# Tuning an antibody Fv against ribose 5-phosphate isomerase B

The starting design was an antibody Fv modelled on a mostly helical patch of ribose 5-phosphate isomerase B, with its heavy chain reaching onto the neighbouring loops. All structures and binding effects described here were predicted by computation, and none was measured in a laboratory.

Target sequence: MIYIGADHAGYNLKEELKKHLKELGYDFEDLGNKESEPQDDYPDFALKVAQKATETREKGIVICGTGIGSCIVANKVRGARAAAVWDEFTAIQSREHNDANILCLGGRVLDAGTAKKIVRLWLETKFSGEERHLRRIRKIKEIEK

Starting design: VH: QVQLQESGPGLVKPSETLSLTCTVSGFPVRSYPSHWVRQAPGKGLEWLGVIRWTGVLKYNTPFTSRLTISVDTSKNQFSLKLSSVTAADTAVYYCARDNALAFDHWGQGTLVTVSS VL: EIVLTQSPDFQSVTPKEKVTITCRASQSIGYGLHWYQQKPDQSPKLLIKHIAALQSGIPSRFSGSGSGTDFTLTINSLEAEDAATYYCQQHDEYPFTFGQGTKLEIK

Predicted complex (target, then binder):
Amino acid sequence: MIYIGADHAGYNLKEELKKHLKELGYDFEDLGNKESEPQDDYPDFALKVAQKATETREKGIVICGTGIGSCIVANKVRGARAAAVWDEFTAIQSREHNDANILCLGGRVLDAGTAKKIVRLWLETKFSGEERHLRRIRKIKEIEK
Amino acid sequence: QVQLQESGPGLVKPSETLSLTCTVSGFPVRSYPSHWVRQAPGKGLEWLGVIRWTGVLKYNTPFTSRLTISVDTSKNQFSLKLSSVTAADTAVYYCARDNALAFDHWGQGTLVTVSS
Amino acid sequence: EIVLTQSPDFQSVTPKEKVTITCRASQSIGYGLHWYQQKPDQSPKLLIKHIAALQSGIPSRFSGSGSGTDFTLTINSLEAEDAATYYCQQHDEYPFTFGQGTKLEIK
């Protein structure tokens, strides 16, 4: 199960990514907005996605204008490790090194083709499990205490 | 230990079905995409297809009508069936696991000869 | 389908020399390029994934570089055990494809 959300700036990309997730065989739940509402606010959707993904120990995808604001919001949720990702390299690294559970994308920055490659790589890359990365993740968890 | 091991008949008659099984250990077969790759004697590597952990199948174009890949989670195995074989299908067959779309572990390979 | 063309097909090399193998893709493949080593009568072994990420247990004399359509595998100080056939592989789109291989032999 993958939780996905977007504000108006990410709405069209979210709809393209939902089709892509279906083609890849992933189950997903759209937490909004389910229509393009020009005055909606990205924190509402970033919060919903991050809360649901952490509660269920699943992954989340959030899309706003640049991905930066939604990443900030998602990281306020205890247990979320959100990454703002803009290319294949940062997609891979956010998984292998950081065990990111929330993917944040910019709907005004990324074309659909690039975003699809990012999502596929992000979902299909395992955390490496190396001790140096585990140690750093433990330090991140200590901050949340 | 992550391990993959191919098994099946080493000799198959023309027009019949080549059937191979890959037994995996050290990880659940449904946790990673499962691939088949072959290598004709003295030739390079040829990707045949994948069953993804989501259940989605992809086959290399020349094989779409002849190739079936399946998974048996209870035995921790995945399988290859290639129908209507000819001498051109003589090869070493490898099973492989992917992580981030790279083949990080391979079986040792099994030679299948197609001959009368 | 994406065609990968390796160069050279064959190279006879002296130990301790630097060896460079190239792989050219018929279209841009982003980070979707990997390198494998295959010794005689053995299965392929992953050396480098995503252009430059060296796999655990692979000697640091191996490195990868490139972008777009042009990629390079480098062995900075060749050892006798490096005699093998090397393949590049792309994952950018199905079907996944391999280069034709580069065979290295020791003089």

H: and L: mark the binder's heavy and light chains, and residues without a prefix belong to the target. Numbering is sequential along each chain and follows no antibody scheme.

CDR-H3 lay along the target from R120 to K126. H:N99 hydrogen-bonded to the K126 backbone, H:A100 paired backbone to backbone with E124, and H:L101 rested against R120 and L121. CDR-H1 also met K126, while CDR-H2 covered L24 to Y26 and formed a salt bridge from H:R52 to E124. The light chain sat over E88, F89 and I92, with salt bridges from L:K49 to E96 and from L:D92 to K117.

## The light-chain loops and the charges around R120

The first variant combined L:G30Y with L:H91Y and was predicted to destabilize the complex severely. In the start, L:G30 had only grazed E88, and L:H91 had just reached R120 and L121. The variant could not be placed reliably on the target, so its contacts were unknown. One possible reading is that these lightly engaged positions had no room for tyrosine.

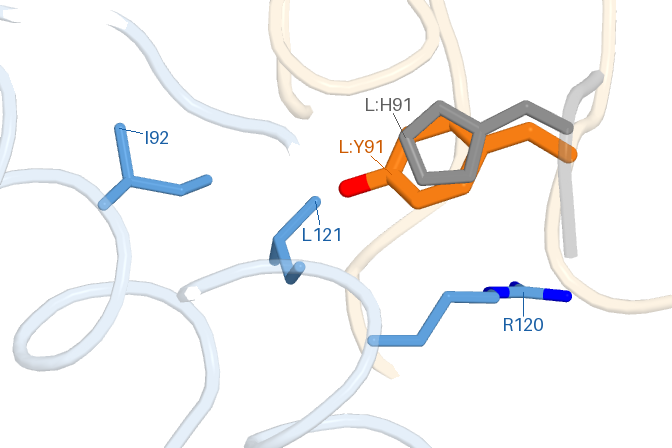
L:H91Y near I92, R120 and L121, with the old side chain in gray, the new one in orange and target residues in blue. Dashes in these pictures mark polar contacts in a single prediction; the text goes by what most predictions agree on, which may be fewer bonds.

H:R52F, L:Y31A and L:H50T, made together on the start, brought a large predicted destabilization. H:R52 had supplied the salt bridge to E124, L:Y31 had covered E88 and F89, and L:H50 had leaned on I92. No trustworthy binding mode emerged. Phenylalanine removed a positive charge from beside R120, but that relief was probably small next to losing the salt bridge and shrinking the light-chain side chains.

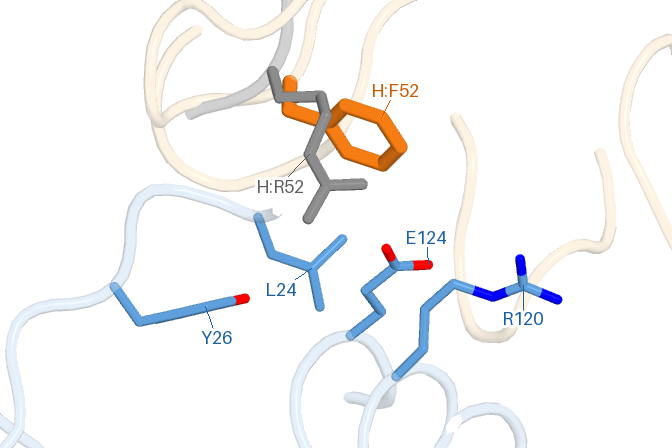
H:R52F with target residues L24, Y26, R120 and E124.

A variant carrying L:Y31A, L:D92E and L:Y94R was predicted to be far less stable in complex than the start. The mutations removed the ring over F89, lengthened the acid paired with K117, and replaced a tyrosine that had lain against R120 and hydrogen-bonded to it. The new geometry was too uncertain to interpret, although placing an arginine beside R120 could plausibly have caused repulsion.

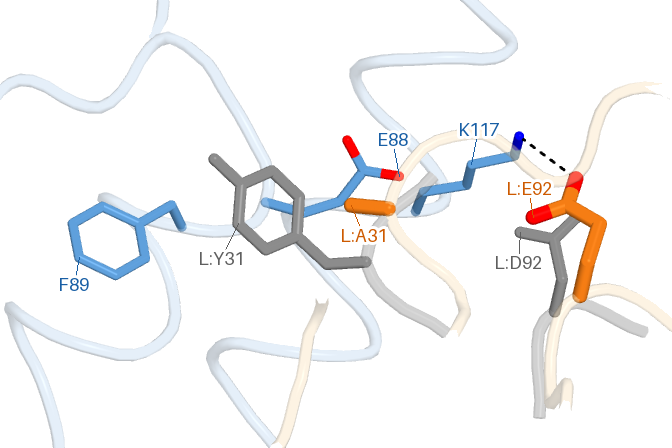
L:D92E and L:Y31A beside target residues E88, F89 and K117.

## The heavy chain around K126

Pairing H:N99L with L:D92E was predicted to destabilize the starting complex greatly. H:N99 had both touched K126 and hydrogen-bonded to its backbone. Leucine is similar in size to asparagine, but its side chain cannot make that bond. L:D92E kept the charge that suited K117 while changing its reach near the like-charged E88. With no dependable model of the variant, either mutation could have been responsible.

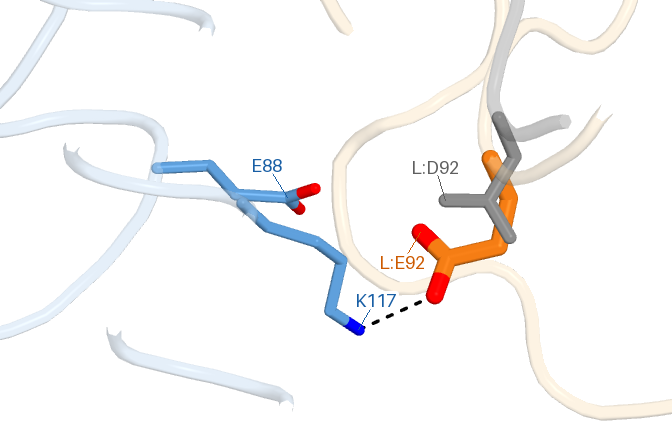
L:D92E with target residues E88 and K117.

Next came H:Y32D with H:V56K, and the predicted stability of the complex fell far below that of the start. H:Y32 had rested against K126, whereas H:V56 had only skimmed E23, L24 and G25. The variant's placement was unresolved. Aspartate may look like a natural partner for lysine, but an aromatic ring can shield the lysine's long aliphatic stem, and that may have mattered more. The start remained the current lead.

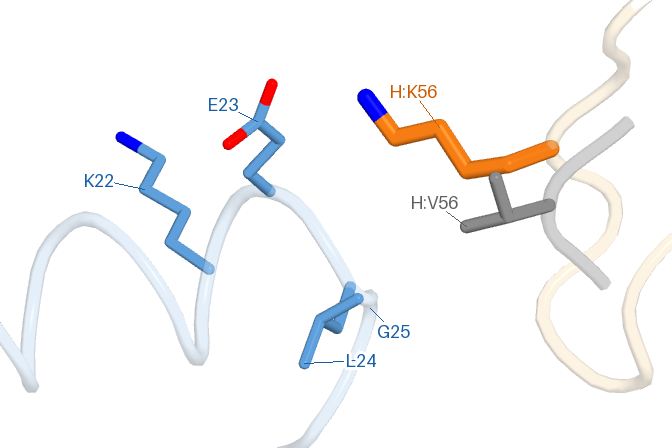
H:V56K alongside target residues K22, E23, L24 and G25.

## The F89 and I92 patch and its surroundings

L:Y31I together with L:A53M was predicted to stabilize the complex. Isoleucine kept the contact with E88 but gave up the one tyrosine had made with F89. Meanwhile L:M53 reached both F89 and I92, where alanine had made no consistent contact. Covering this hydrophobic patch was the likeliest source of the gain, though neither mutation was tested alone. Elsewhere, H:T54 stopped packing against L24, and H:D98 came near the like-charged E124. This variant became the current lead, and both mutations were carried forward.

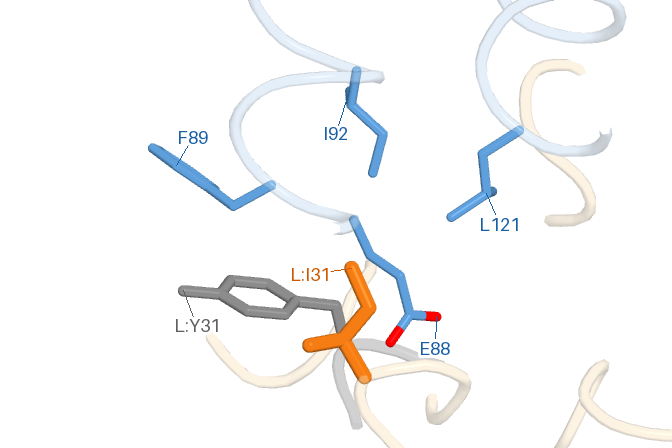
L:Y31I with target residues E88, F89, I92 and L121.

On that lead, H:S31G plus L:M53F was predicted to destabilize the complex. Glycine preserved the hydrogen bond to K126, which came from the binder's backbone. Phenylalanine, however, touched F89 without reaching I92, suggesting that a rigid ring followed the patch less well than flexible methionine. CDR-H2 also lost hydrogen bonds to Y26 and the L24 backbone, although H:V56 settled against L24. Neither mutation was kept.

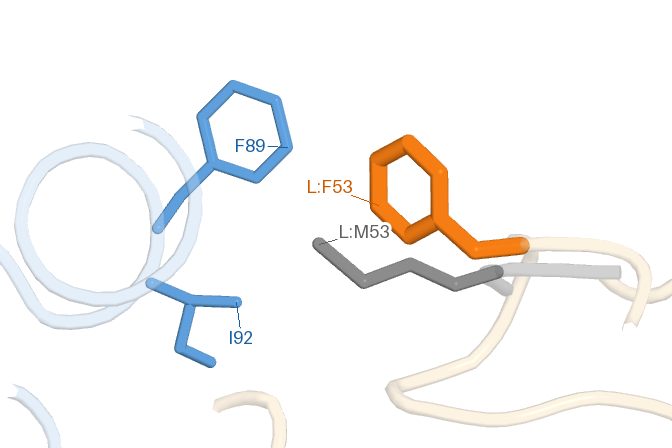
L:M53F next to target residues F89 and I92.

The combination of H:R52M and L:M53L was predicted to be strongly destabilizing. In the current lead, H:R52 had bridged to E124 while lying against L24 and hydrogen-bonding to its backbone. Methionine did none of this and merely brushed R120 and E124. On the light chain, leucine held F89 but lost I92. New packing of H:T54 and H:V56 against L24 apparently fell short of making up for these losses, and the lead stayed as it was.

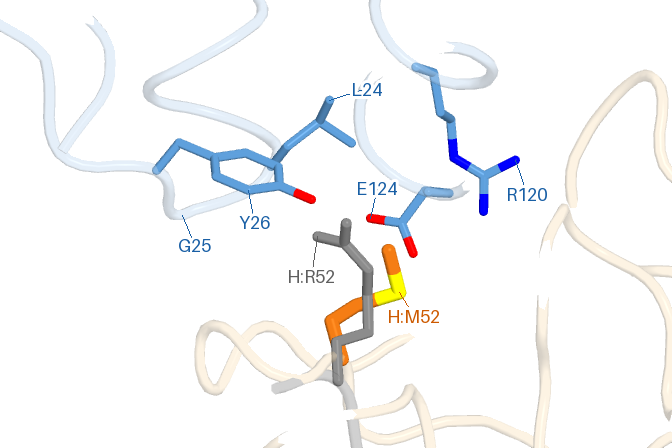
H:R52M among target residues L24, G25, Y26, R120 and E124.

With H:N99T, L:G30W and L:H91W, the complex was predicted to be much less stable than with the current lead. H:N99 had bonded to the K126 backbone, while L:G30 had made only glancing contact with E88 and K117, as had L:H91 with R120 and L121. No reliable structure was obtained. The result echoed the earlier tyrosines at these light-chain positions and was consistent with crowding, but the shorter threonine could also have contributed.

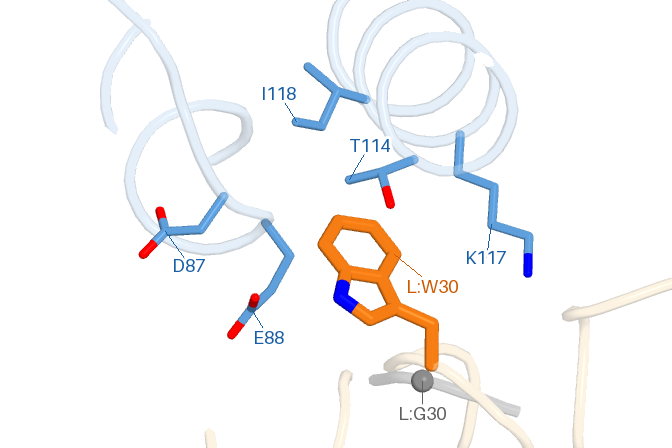
L:G30W near target residues D87, E88, T114, K117 and I118.

## The stretch from R120 to K126

The single mutation H:W53E was predicted to stabilize the complex substantially. Tryptophan had hydrogen-bonded to Y26 and spread across Y26, L123, E124 and K126. Glutamate exchanged all of that for a salt bridge to K126, while sitting near the like-charged E124. H:R52 also lost its hold on L24.

The contacts alone did not explain so large a gain. The salt bridge may have helped, but the bulky indole may also have fitted poorly beside these charged residues, however much surface it covered. H:W53E was carried forward in the new current lead.

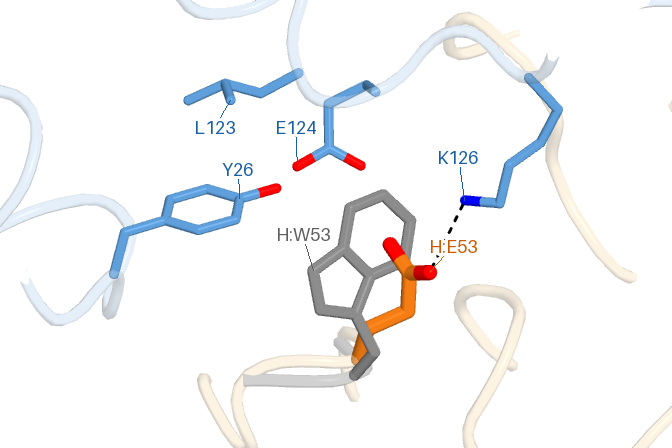
H:W53E with target residues Y26, L123, E124 and K126.

Adding H:P33N and L:F96Y left the predicted stability essentially unchanged. Proline had scarcely reached E124, and asparagine hydrogen-bonded to it. Likewise, tyrosine turned the phenylalanine's marginal contact with R120 into a hydrogen bond. H:R52 regained its bond to the L24 backbone, and L:Y94 settled against R120. A polar group must shed water to bond across an interface, which may be why the added bonds brought no net benefit. The pair was not adopted.

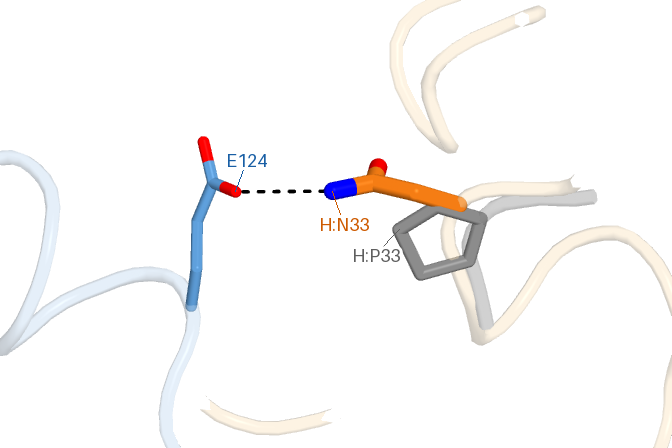
H:P33N beside target residue E124.

H:N99S and H:L101P, both in CDR-H3, were predicted to destabilize the complex sharply. Serine bonded to K126 through its own backbone and no longer packed against it as asparagine had. Proline touched L121 and T125, whereas leucine in the current lead had rested on R120 and E124. Between them, H:A100 lost its backbone pairing with E124 and its contact with T125. Proline restricts backbone geometry, so a distorted loop was a reasonable inference. Farther away, L:M53 lost I92, although L:I31 picked it up and H:R52 packed against E124.

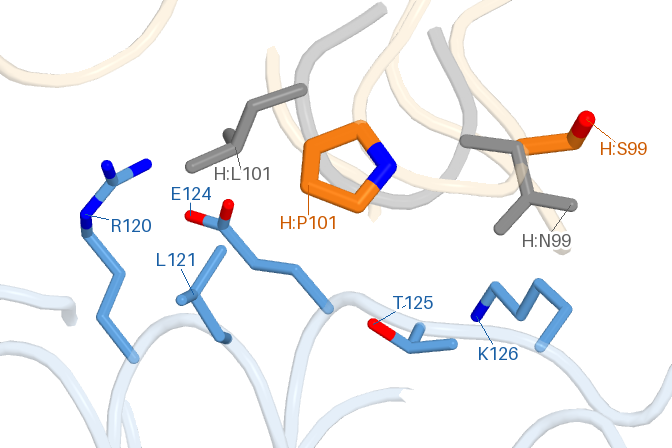
H:L101P and H:N99S along target residues R120, L121, E124, T125 and K126.

L:F96Y on its own was predicted to destabilize the complex relative to the current lead. The added hydroxyl again hydrogen-bonded to R120, which phenylalanine had hardly touched, so the contacts offered no clear reason for the loss. The comparison was still useful: since L:F96Y had been neutral in company with H:P33N, the asparagine had probably been offsetting its cost.

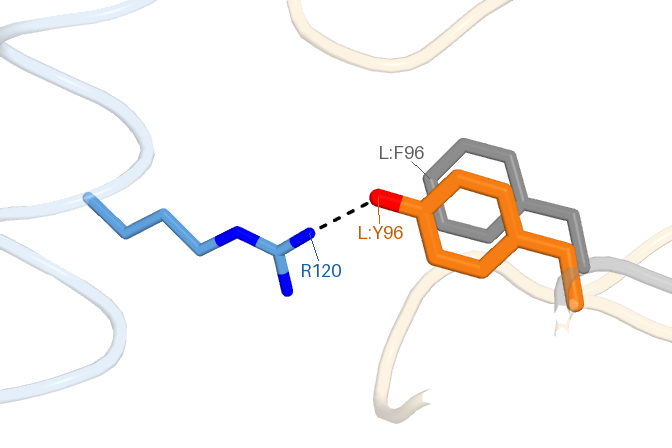
L:F96Y beside target residue R120.

A variant combining H:P33N, H:E53K and L:H91S was predicted to stabilize the complex. H:N33 again made the hydrogen bond to E124 that proline could not. H:K53 gave up the salt bridge and put a positive charge near K126, but it lay against Y26 and hydrogen-bonded to the L123 backbone. L:S91 kept the backbone hydrogen bond to R120 that histidine had made in the lead. In addition, H:R52 and H:T54 recovered contacts with L24, and L:I31 reached F89.

No single mutation could take the credit. Still, both charges had now appeared at heavy-chain position 53 in improved variants, suggesting that a flexible polar side chain mattered more than its sign. All three mutations passed into the current lead.

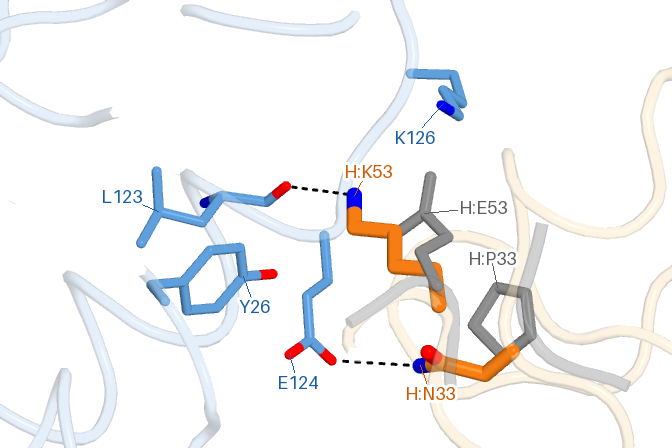
H:E53K and H:P33N with target residues Y26, L123, E124 and K126.

Introducing H:N99Y, L:S91D and L:Y94Q was predicted to destabilize that complex severely. Locally, the changes looked attractive. Tyrosine kept the asparagine's interactions with K126, touched T125 and hydrogen-bonded to E96. Aspartate traded the backbone bond to R120 for a salt bridge with K117, and glutamine grazed R120 much as L:Y94 had. However, hydrogen bonds from H:S31 to K126, H:K53 to L123 and H:A100 to E124 disappeared. Each involved backbone atoms, so the new contacts may have come at the price of close seating.

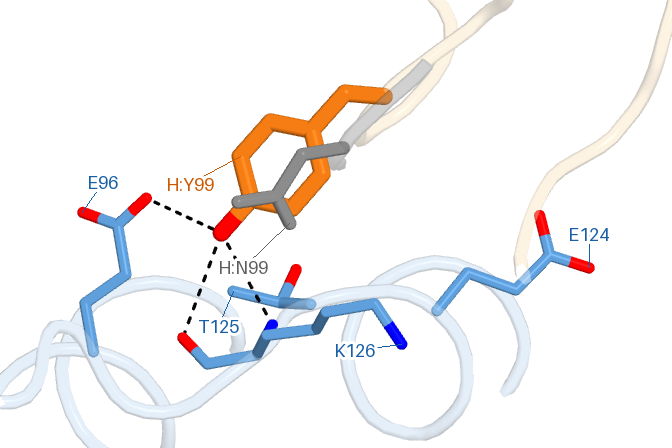
H:N99Y with target residues E96, E124, T125 and K126.

## The interface as a whole

The best design overall carried H:P33N, H:W53K, L:Y31I, L:A53M and L:H91S relative to the start. It was predicted to form a far more stable complex, and its interface was modelled with confidence.

Final design: VH: QVQLQESGPGLVKPSETLSLTCTVSGFPVRSYNSHWVRQAPGKGLEWLGVIRKTGVLKYNTPFTSRLTISVDTSKNQFSLKLSSVTAADTAVYYCARDNALAFDHWGQGTLVTVSS VL: EIVLTQSPDFQSVTPKEKVTITCRASQSIGIGLHWYQQKPDQSPKLLIKHIAMLQSGIPSRFSGSGSGTDFTLTINSLEAEDAATYYCQQSDEYPFTFGQGTKLEIK

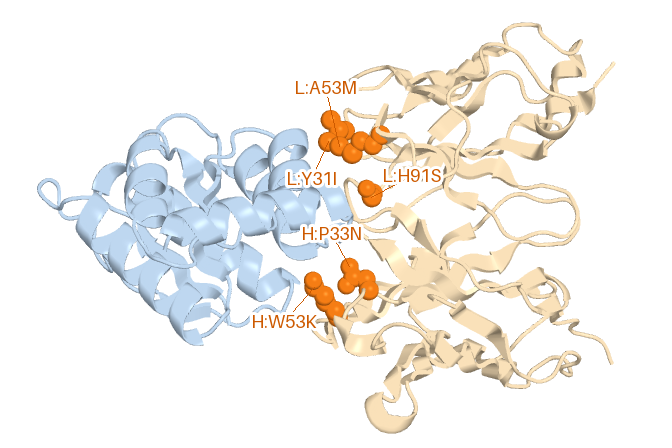
The whole final complex, with the target in pale blue, the binder in pale orange and side chains that differ from the start as orange spheres.

The predictions favored a binder seated closely on the target's L123 to K126 segment, held by the backbones of H:S31 and H:A100 and by asparagines at H:N33 and H:N99. They favored H:R52 linking E124 to L24, with a flexible polar neighbour such as H:K53 in place of tryptophan. H:Y32 against K126 and H:L101 against R120 and L121 supplied the surrounding packing. On the light chain, the preferred arrangement was hydrophobic cover for F89 and I92, particularly from flexible L:M53, flanked by L:K49 and L:D92 pairing with E96 and K117.

The predictions disfavored a hydroxyl added to L:F96. They also ran against variants that put large aromatics at light-chain positions 30 and 91, introduced proline at H:L101, or replaced H:R52 or H:N99, although those changes were only ever tested in combination. Above all, they favored keeping the backbone hydrogen bonds around E124 and K126 over trading them for extra side-chain contacts.